Designing a nanobody against ribosomal protein bL17

A lysine whose backbone lies open for pairing, on the edge of a strand, is the most distinctive residue of this site on bL17, a protein of the bacterial large ribosomal subunit. Beside it, helices offer a partly hydrophobic face bordered by positive charges.

Target sequence: MRHNKSGRKLSRKTAHRKALMSNLASALITHKKIKTTDAKAKELRRFIEPLVTYAKKGDLHSRRQVLKKINHKEIVRELFNNIGPKLSSRNGGYTRIIKLGFRDNDCAPISIIEFVDFLEDSVVKEENQ

Starting nanobody: QVQLQESGGGLVQAGGSLRLSCTTSGFTSRFAMDSWFRQAPGEEREFVGAIFWGLGSTDYADSVKGRFTISRDNAKNTFYLQMNSLKTEDTAVYYCAREAIDSELHLQEVWGQGTQVTVSS

Numbering is sequential along each chain and follows no antibody scheme. All structures here are modeled, and the effects on binding are computed estimates that no experiment has checked.

That lysine, target K35, forms backbone hydrogen bonds with L105 and L107 in the binder's CDR3. In the same loop, E99 hydrogen-bonds to target H16, rests against L20 and forms a salt bridge with K40. Binder F31 and M33 in CDR1, F52 and W53 in CDR2, and several framework residues cover the helices. This design is the first running best.

Mutant 1. F31L with E99Q scores far below the starting design. Binder F31 lies against target S26, A27, T30 and H31, with a backbone hydrogen bond to N23; leucine keeps only A27 and T30. Binder Q99 loses the bonds to target H16 and K40, and binder W53 loses its hydrogen bond to target N23. Either the smaller side chain or the missing charge could be responsible.

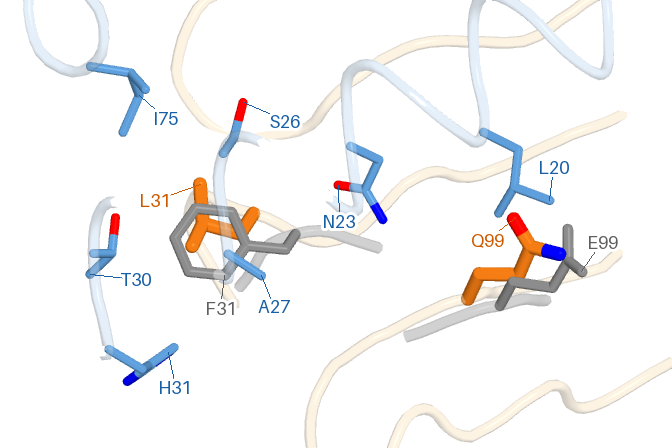
F31L and E99Q near target L20, N23, A27 and T30, with old side chains gray, new ones orange and target residues blue. Here and below, any dashes link polar atoms that lie close in one sampled model; the description keeps to bonds found in a majority of the models.

Mutant 2. F31T alone is predicted to be strongly deleterious. The mutant has no reliable modeled pose, so its contacts cannot be read. A short, branched threonine probably cannot cover the stretch of target helix that the phenyl ring spans.

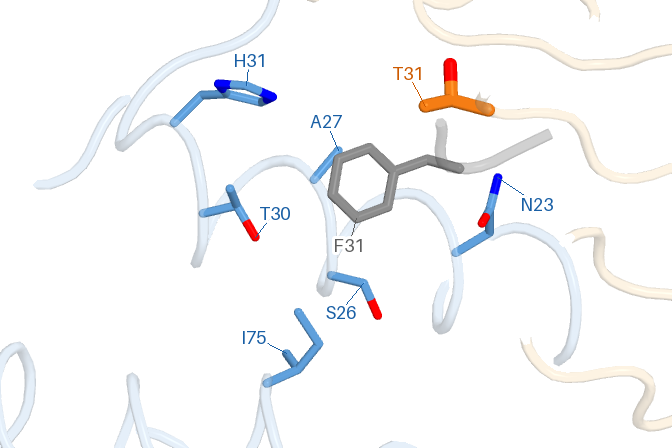
F31T laid onto the earlier pose, beside target N23, S26, A27, T30 and H31.

Mutant 3. G54L with H106E is predicted to bind more tightly, and becomes the running best. In CDR2, leucine reaches target H72 and I75, where glycine has no lasting contact. In CDR3, glutamate keeps histidine's contact with target K35 and adds a salt bridge to target R103. Binder M33, L55 and I101 also gain contacts, while framework salt bridges to target R12 and K13 disappear. Added hydrophobic surface and charge pairing are both plausible causes.

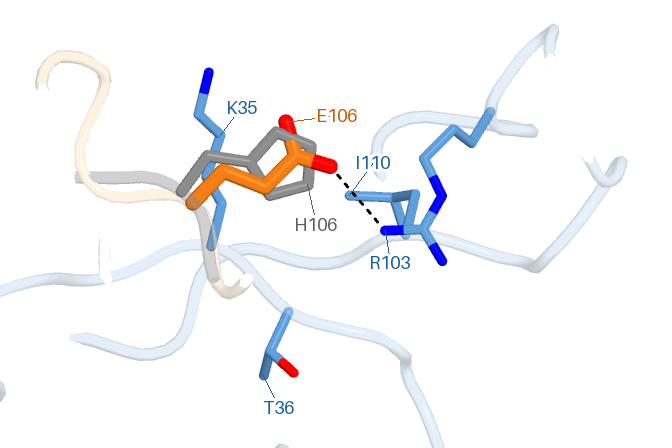
H106E among target K35, T36, R103 and I110.

Mutant 4. L105F with L107V scores below the running best. Both positions keep their backbone bonds to target K35, and F105 still meets target H31. The shorter valine, however, no longer reaches target K40. Binder E99 trades its bond to target H16 for a salt bridge with K40, and binder I101 leaves target I34. Backbone pairing alone seems insufficient to preserve the loop's fit.

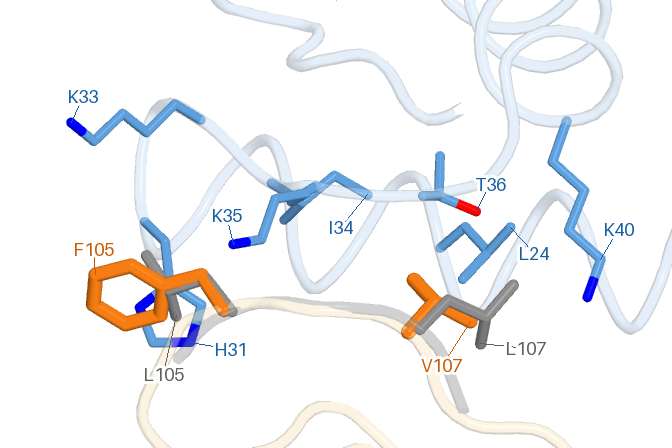
L105F and L107V beside target L24, H31, K35, T36 and K40.

Mutant 5. E99L is predicted to weaken binding. Leucine retains the contact with target L20 but cannot hydrogen-bond to H16. Since this edit stands alone, it suggests that the carboxylate supplies something that hydrophobic contact cannot replace.

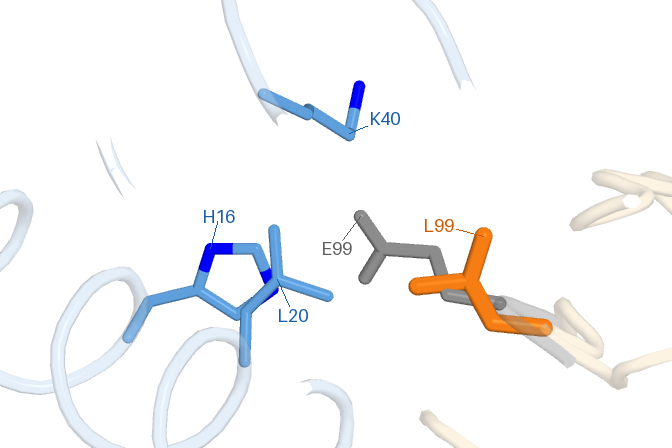
E99L with target H16, L20 and K40.

Mutant 6. F52Y with E104G is predicted to be neutral, and neither edit is kept. Binder F52 touches target A19 and N23, whereas tyrosine retains only A19. Binder position 104 merely grazes target K35 as either glutamate or glycine, which may explain why its side chain is not missed.

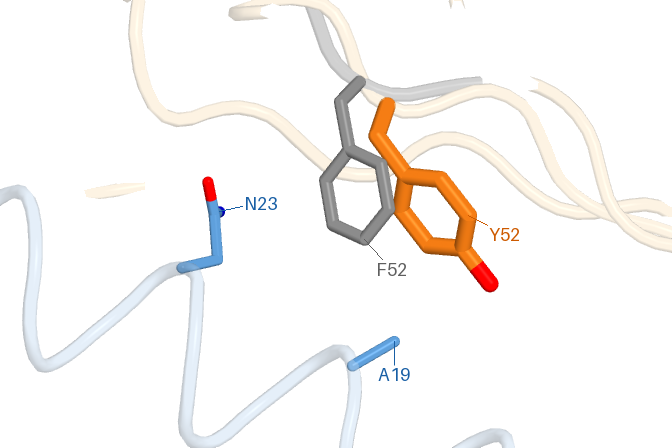
F52Y next to target A19 and N23.

Mutant 7. R30N with E99T is predicted to be deleterious. In CDR1, asparagine gives up arginine's faint contacts with target T30, E74 and I75. Binder T99 loses the hydrogen bond to target H16 and only brushes L20, and the nanobody shifts. The echo of E99L makes position 99 the likelier cause, though this pair cannot establish it.

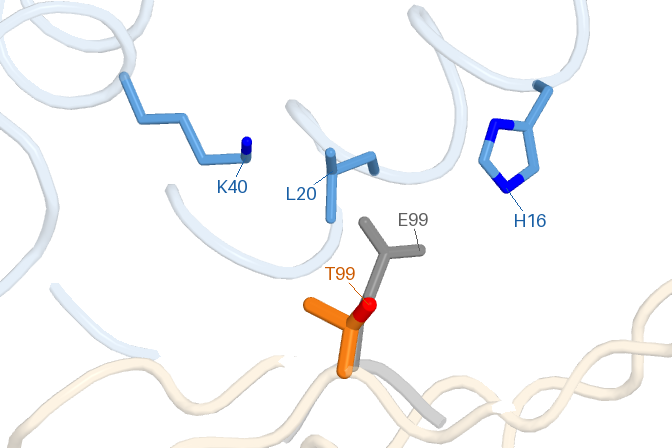
E99T near target H16, L20 and K40.

Mutant 8. With F31Q and L54Q, the nanobody is predicted to bind more weakly. Binder Q31 keeps the backbone bond to target N23 and the A27 contact, and adds hydrogen bonds to T30 and H31, but leaves S26. Binder Q54 abandons target H72 and I75 and just skims E74. The pose moves, and binder M33 and E99 both lose target H16. The new hydrogen bonds apparently do not repay these losses.

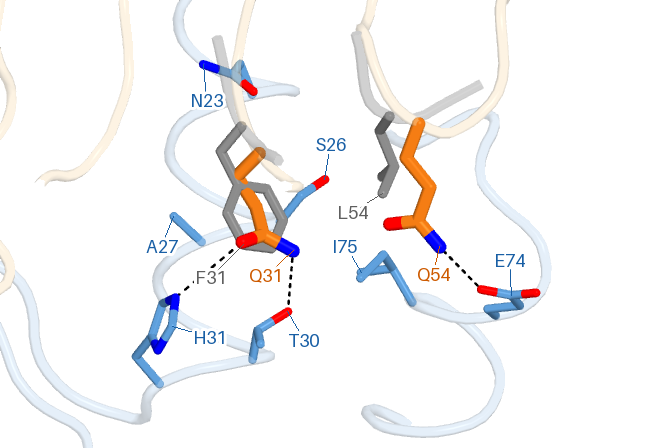
F31Q and L54Q among target N23, A27, T30, H31, E74 and I75.

Mutant 9. R30Q scores level with the running best and is not retained. Arginine's glancing contacts with target T30, E74 and I75 vanish at no evident cost. This strengthens the suspicion that E99T causes the decline in mutant 7.

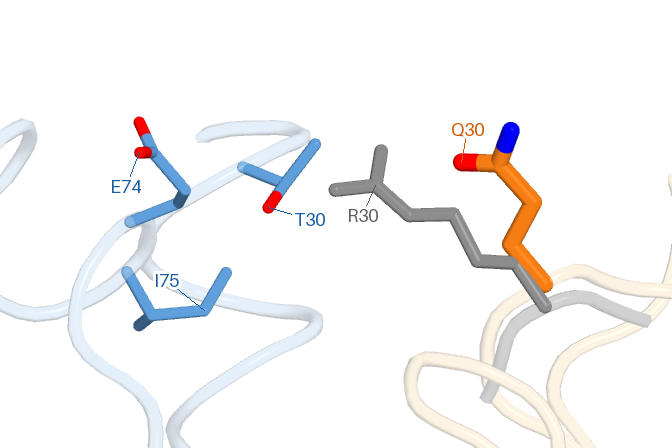
R30Q beside target T30, E74 and I75.

Mutant 10. Together, L105R and E106Y score below the running best. Binder R105 keeps leucine's contacts and adds a hydrogen bond to the backbone of target H31. Binder Y106 lies against target K35 and I110 but forfeits the salt bridge to R103. Although binder E99 gains a bridge to target K40, removing an acid and adding a base probably suits this positive surface poorly.

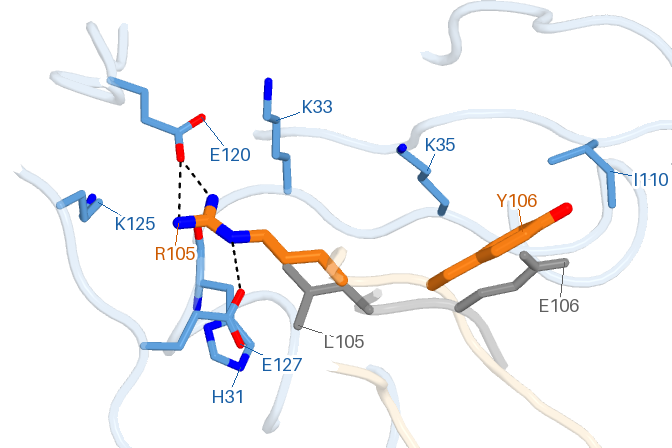
L105R and E106Y with target H31, K33, K35 and I110.

Mutant 11. E106D with E109G is predicted to bind much more weakly. In the running best, these CDR3 glutamates form salt bridges with target R103 and K40, respectively. Aspartate has less reach and glycine has no charge, so both bridges may suffer, but the mutant's placement is too uncertain to tell.

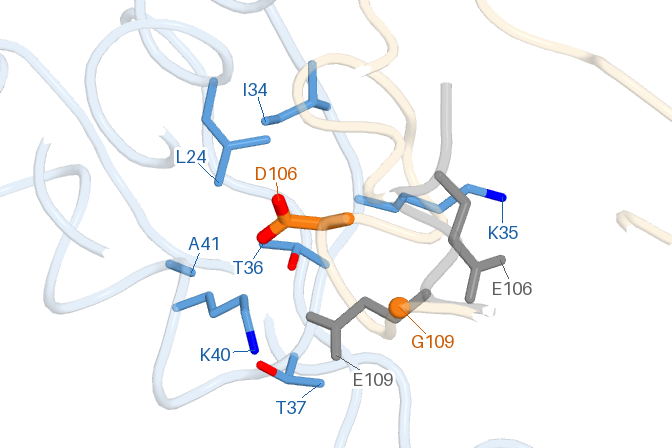
E106D and E109G superimposed on the earlier pose, near target K35, T36 and K40.

Mutant 12. L54T is predicted to be neutral, so leucine stays. Threonine loses the contacts with target H72 and I75, while binder F31 picks up I75, perhaps compensating. Leucine's packing thus looks dispensable, which hints that H106E matters more in mutant 3.

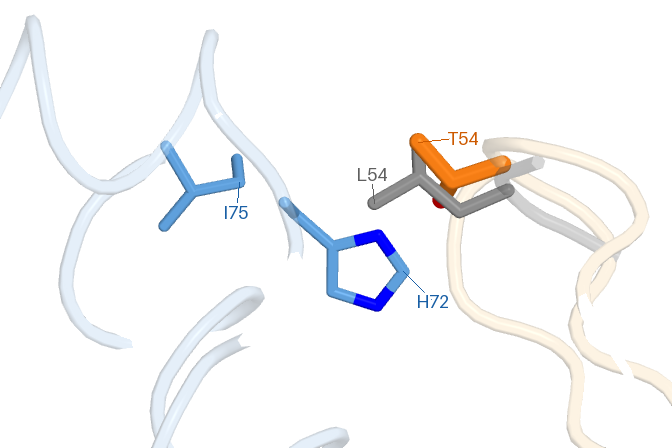
L54T next to target H72 and I75.

Mutant 13. M33I scores about the same as the running best and is not carried forward. Methionine touches target H16, A19 and L20, while isoleucine touches L20 and N23. This helical face appears to accept either hydrophobic shape.

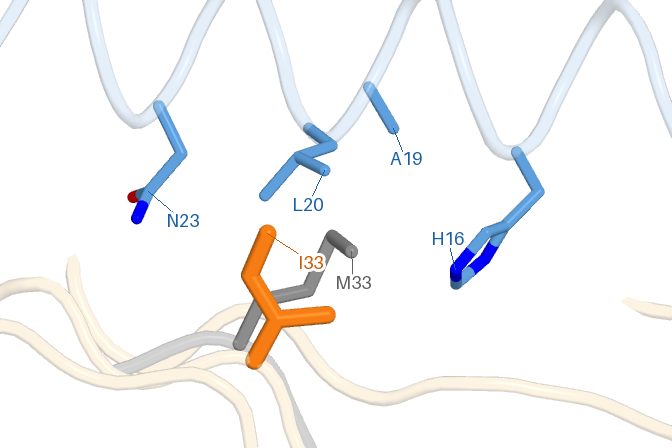
M33I against target H16, A19, L20 and N23.

Mutant 14. L55N is predicted to be beneficial and joins the running best. Like leucine, this CDR2 asparagine rests against target H72, but its amide also hydrogen-bonds to the backbone of target N71. Loops often leave backbone groups available, and satisfying one plausibly explains the gain. Elsewhere, binder F47 regains target A15 and binder M33 loses target H16.

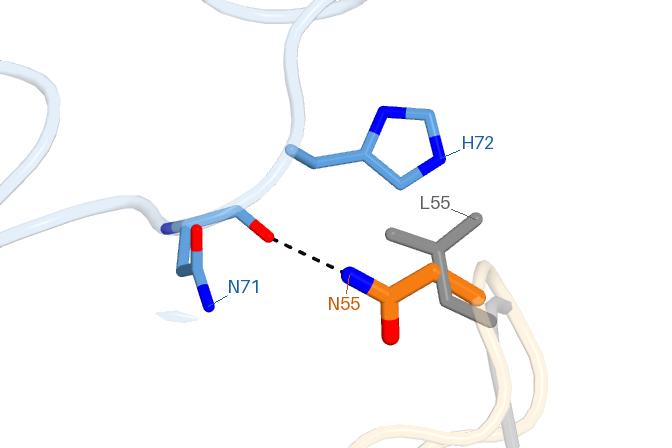
L55N beside target N71 and H72.

Mutant 15. E99D with I101N scores far below the running best. Binder D99 keeps target L20 and forms a salt bridge with K40, but loses H16. Binder I101 nestles among target L24, A27 and I34; asparagine keeps only L24 and bonds to the backbone of K35. Meanwhile, binder L105 loses target H31 and its backbone bond to K35, and binder E106 also leaves K35. The new amide may compete with the strand pairing, though the two edits cannot be separated.

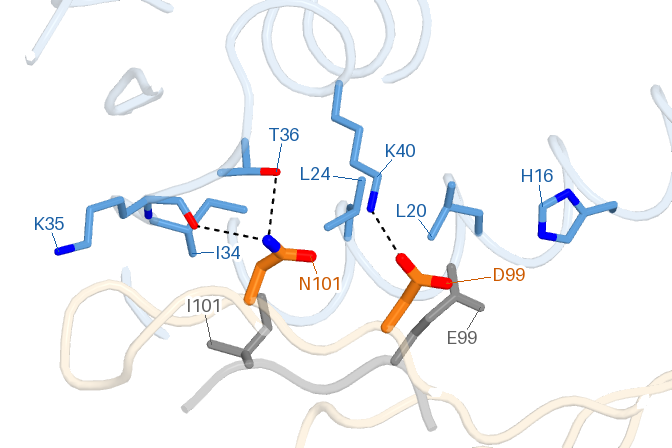
E99D and I101N among target H16, L20, L24, I34, K35 and K40.

Mutant 16. E104R leaves predicted binding essentially unchanged and is not kept. Glutamate scarcely reaches target K35, and arginine finds no stable partner. As with the earlier glycine, this side chain seems to matter little.

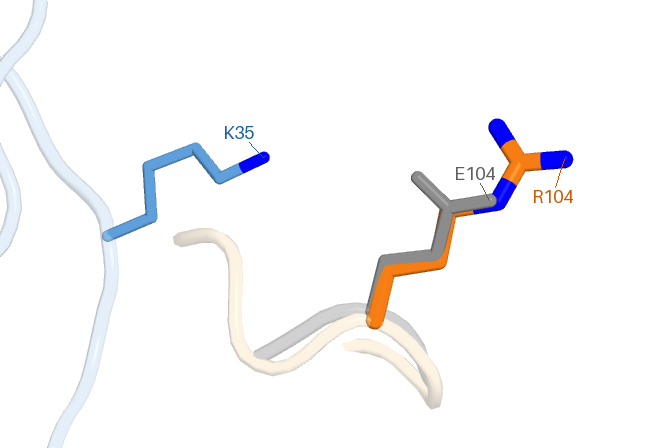
E104R near target K35.

The overall best is mutant 14, which carries G54L, L55N and H106E and is predicted to bind far more tightly than the starting design.

Final sequence: QVQLQESGGGLVQAGGSLRLSCTTSGFTSRFAMDSWFRQAPGEEREFVGAIFWLNGSTDYADSVKGRFTISRDNAKNTFYLQMNSLKTEDTAVYYCAREAIDSELELQEVWGQGTQVTVSS

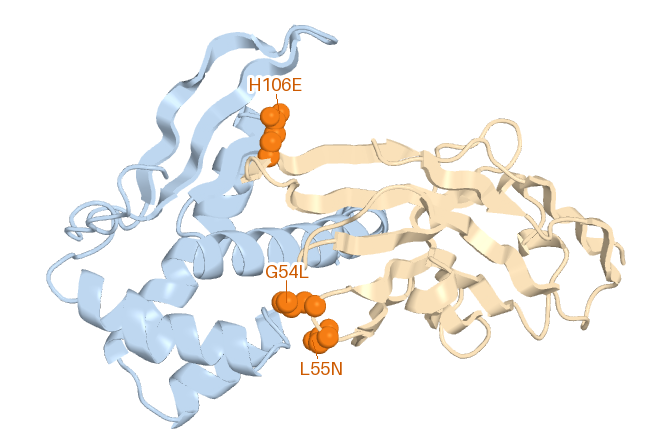
The whole final complex, with the target pale blue, the binder pale orange and side chains that differ from the start as orange spheres.

The predictions favor a CDR3 that pairs with the backbone of target K35 through leucines at binder positions 105 and 107, supported by a hydrophobic I101. They favor glutamate at binder 106 for target R103, and at binder 99 for target H16. Along the helices they prefer phenylalanine at binder 31 and accept methionine or isoleucine at 33, while asparagine at 55 suits the target loop around N71. Binder positions 30 and 104 appear tolerant, and 54 accepts threonine as well as leucine.

The clearest edits to avoid are F31T and E99L, and every other mutant replacing either residue also scores lower. With less certainty, because the evidence comes from paired edits, the predictions also disfavor removing or shortening the binder's acids at 106 and 109, shrinking L107, or making I101 polar.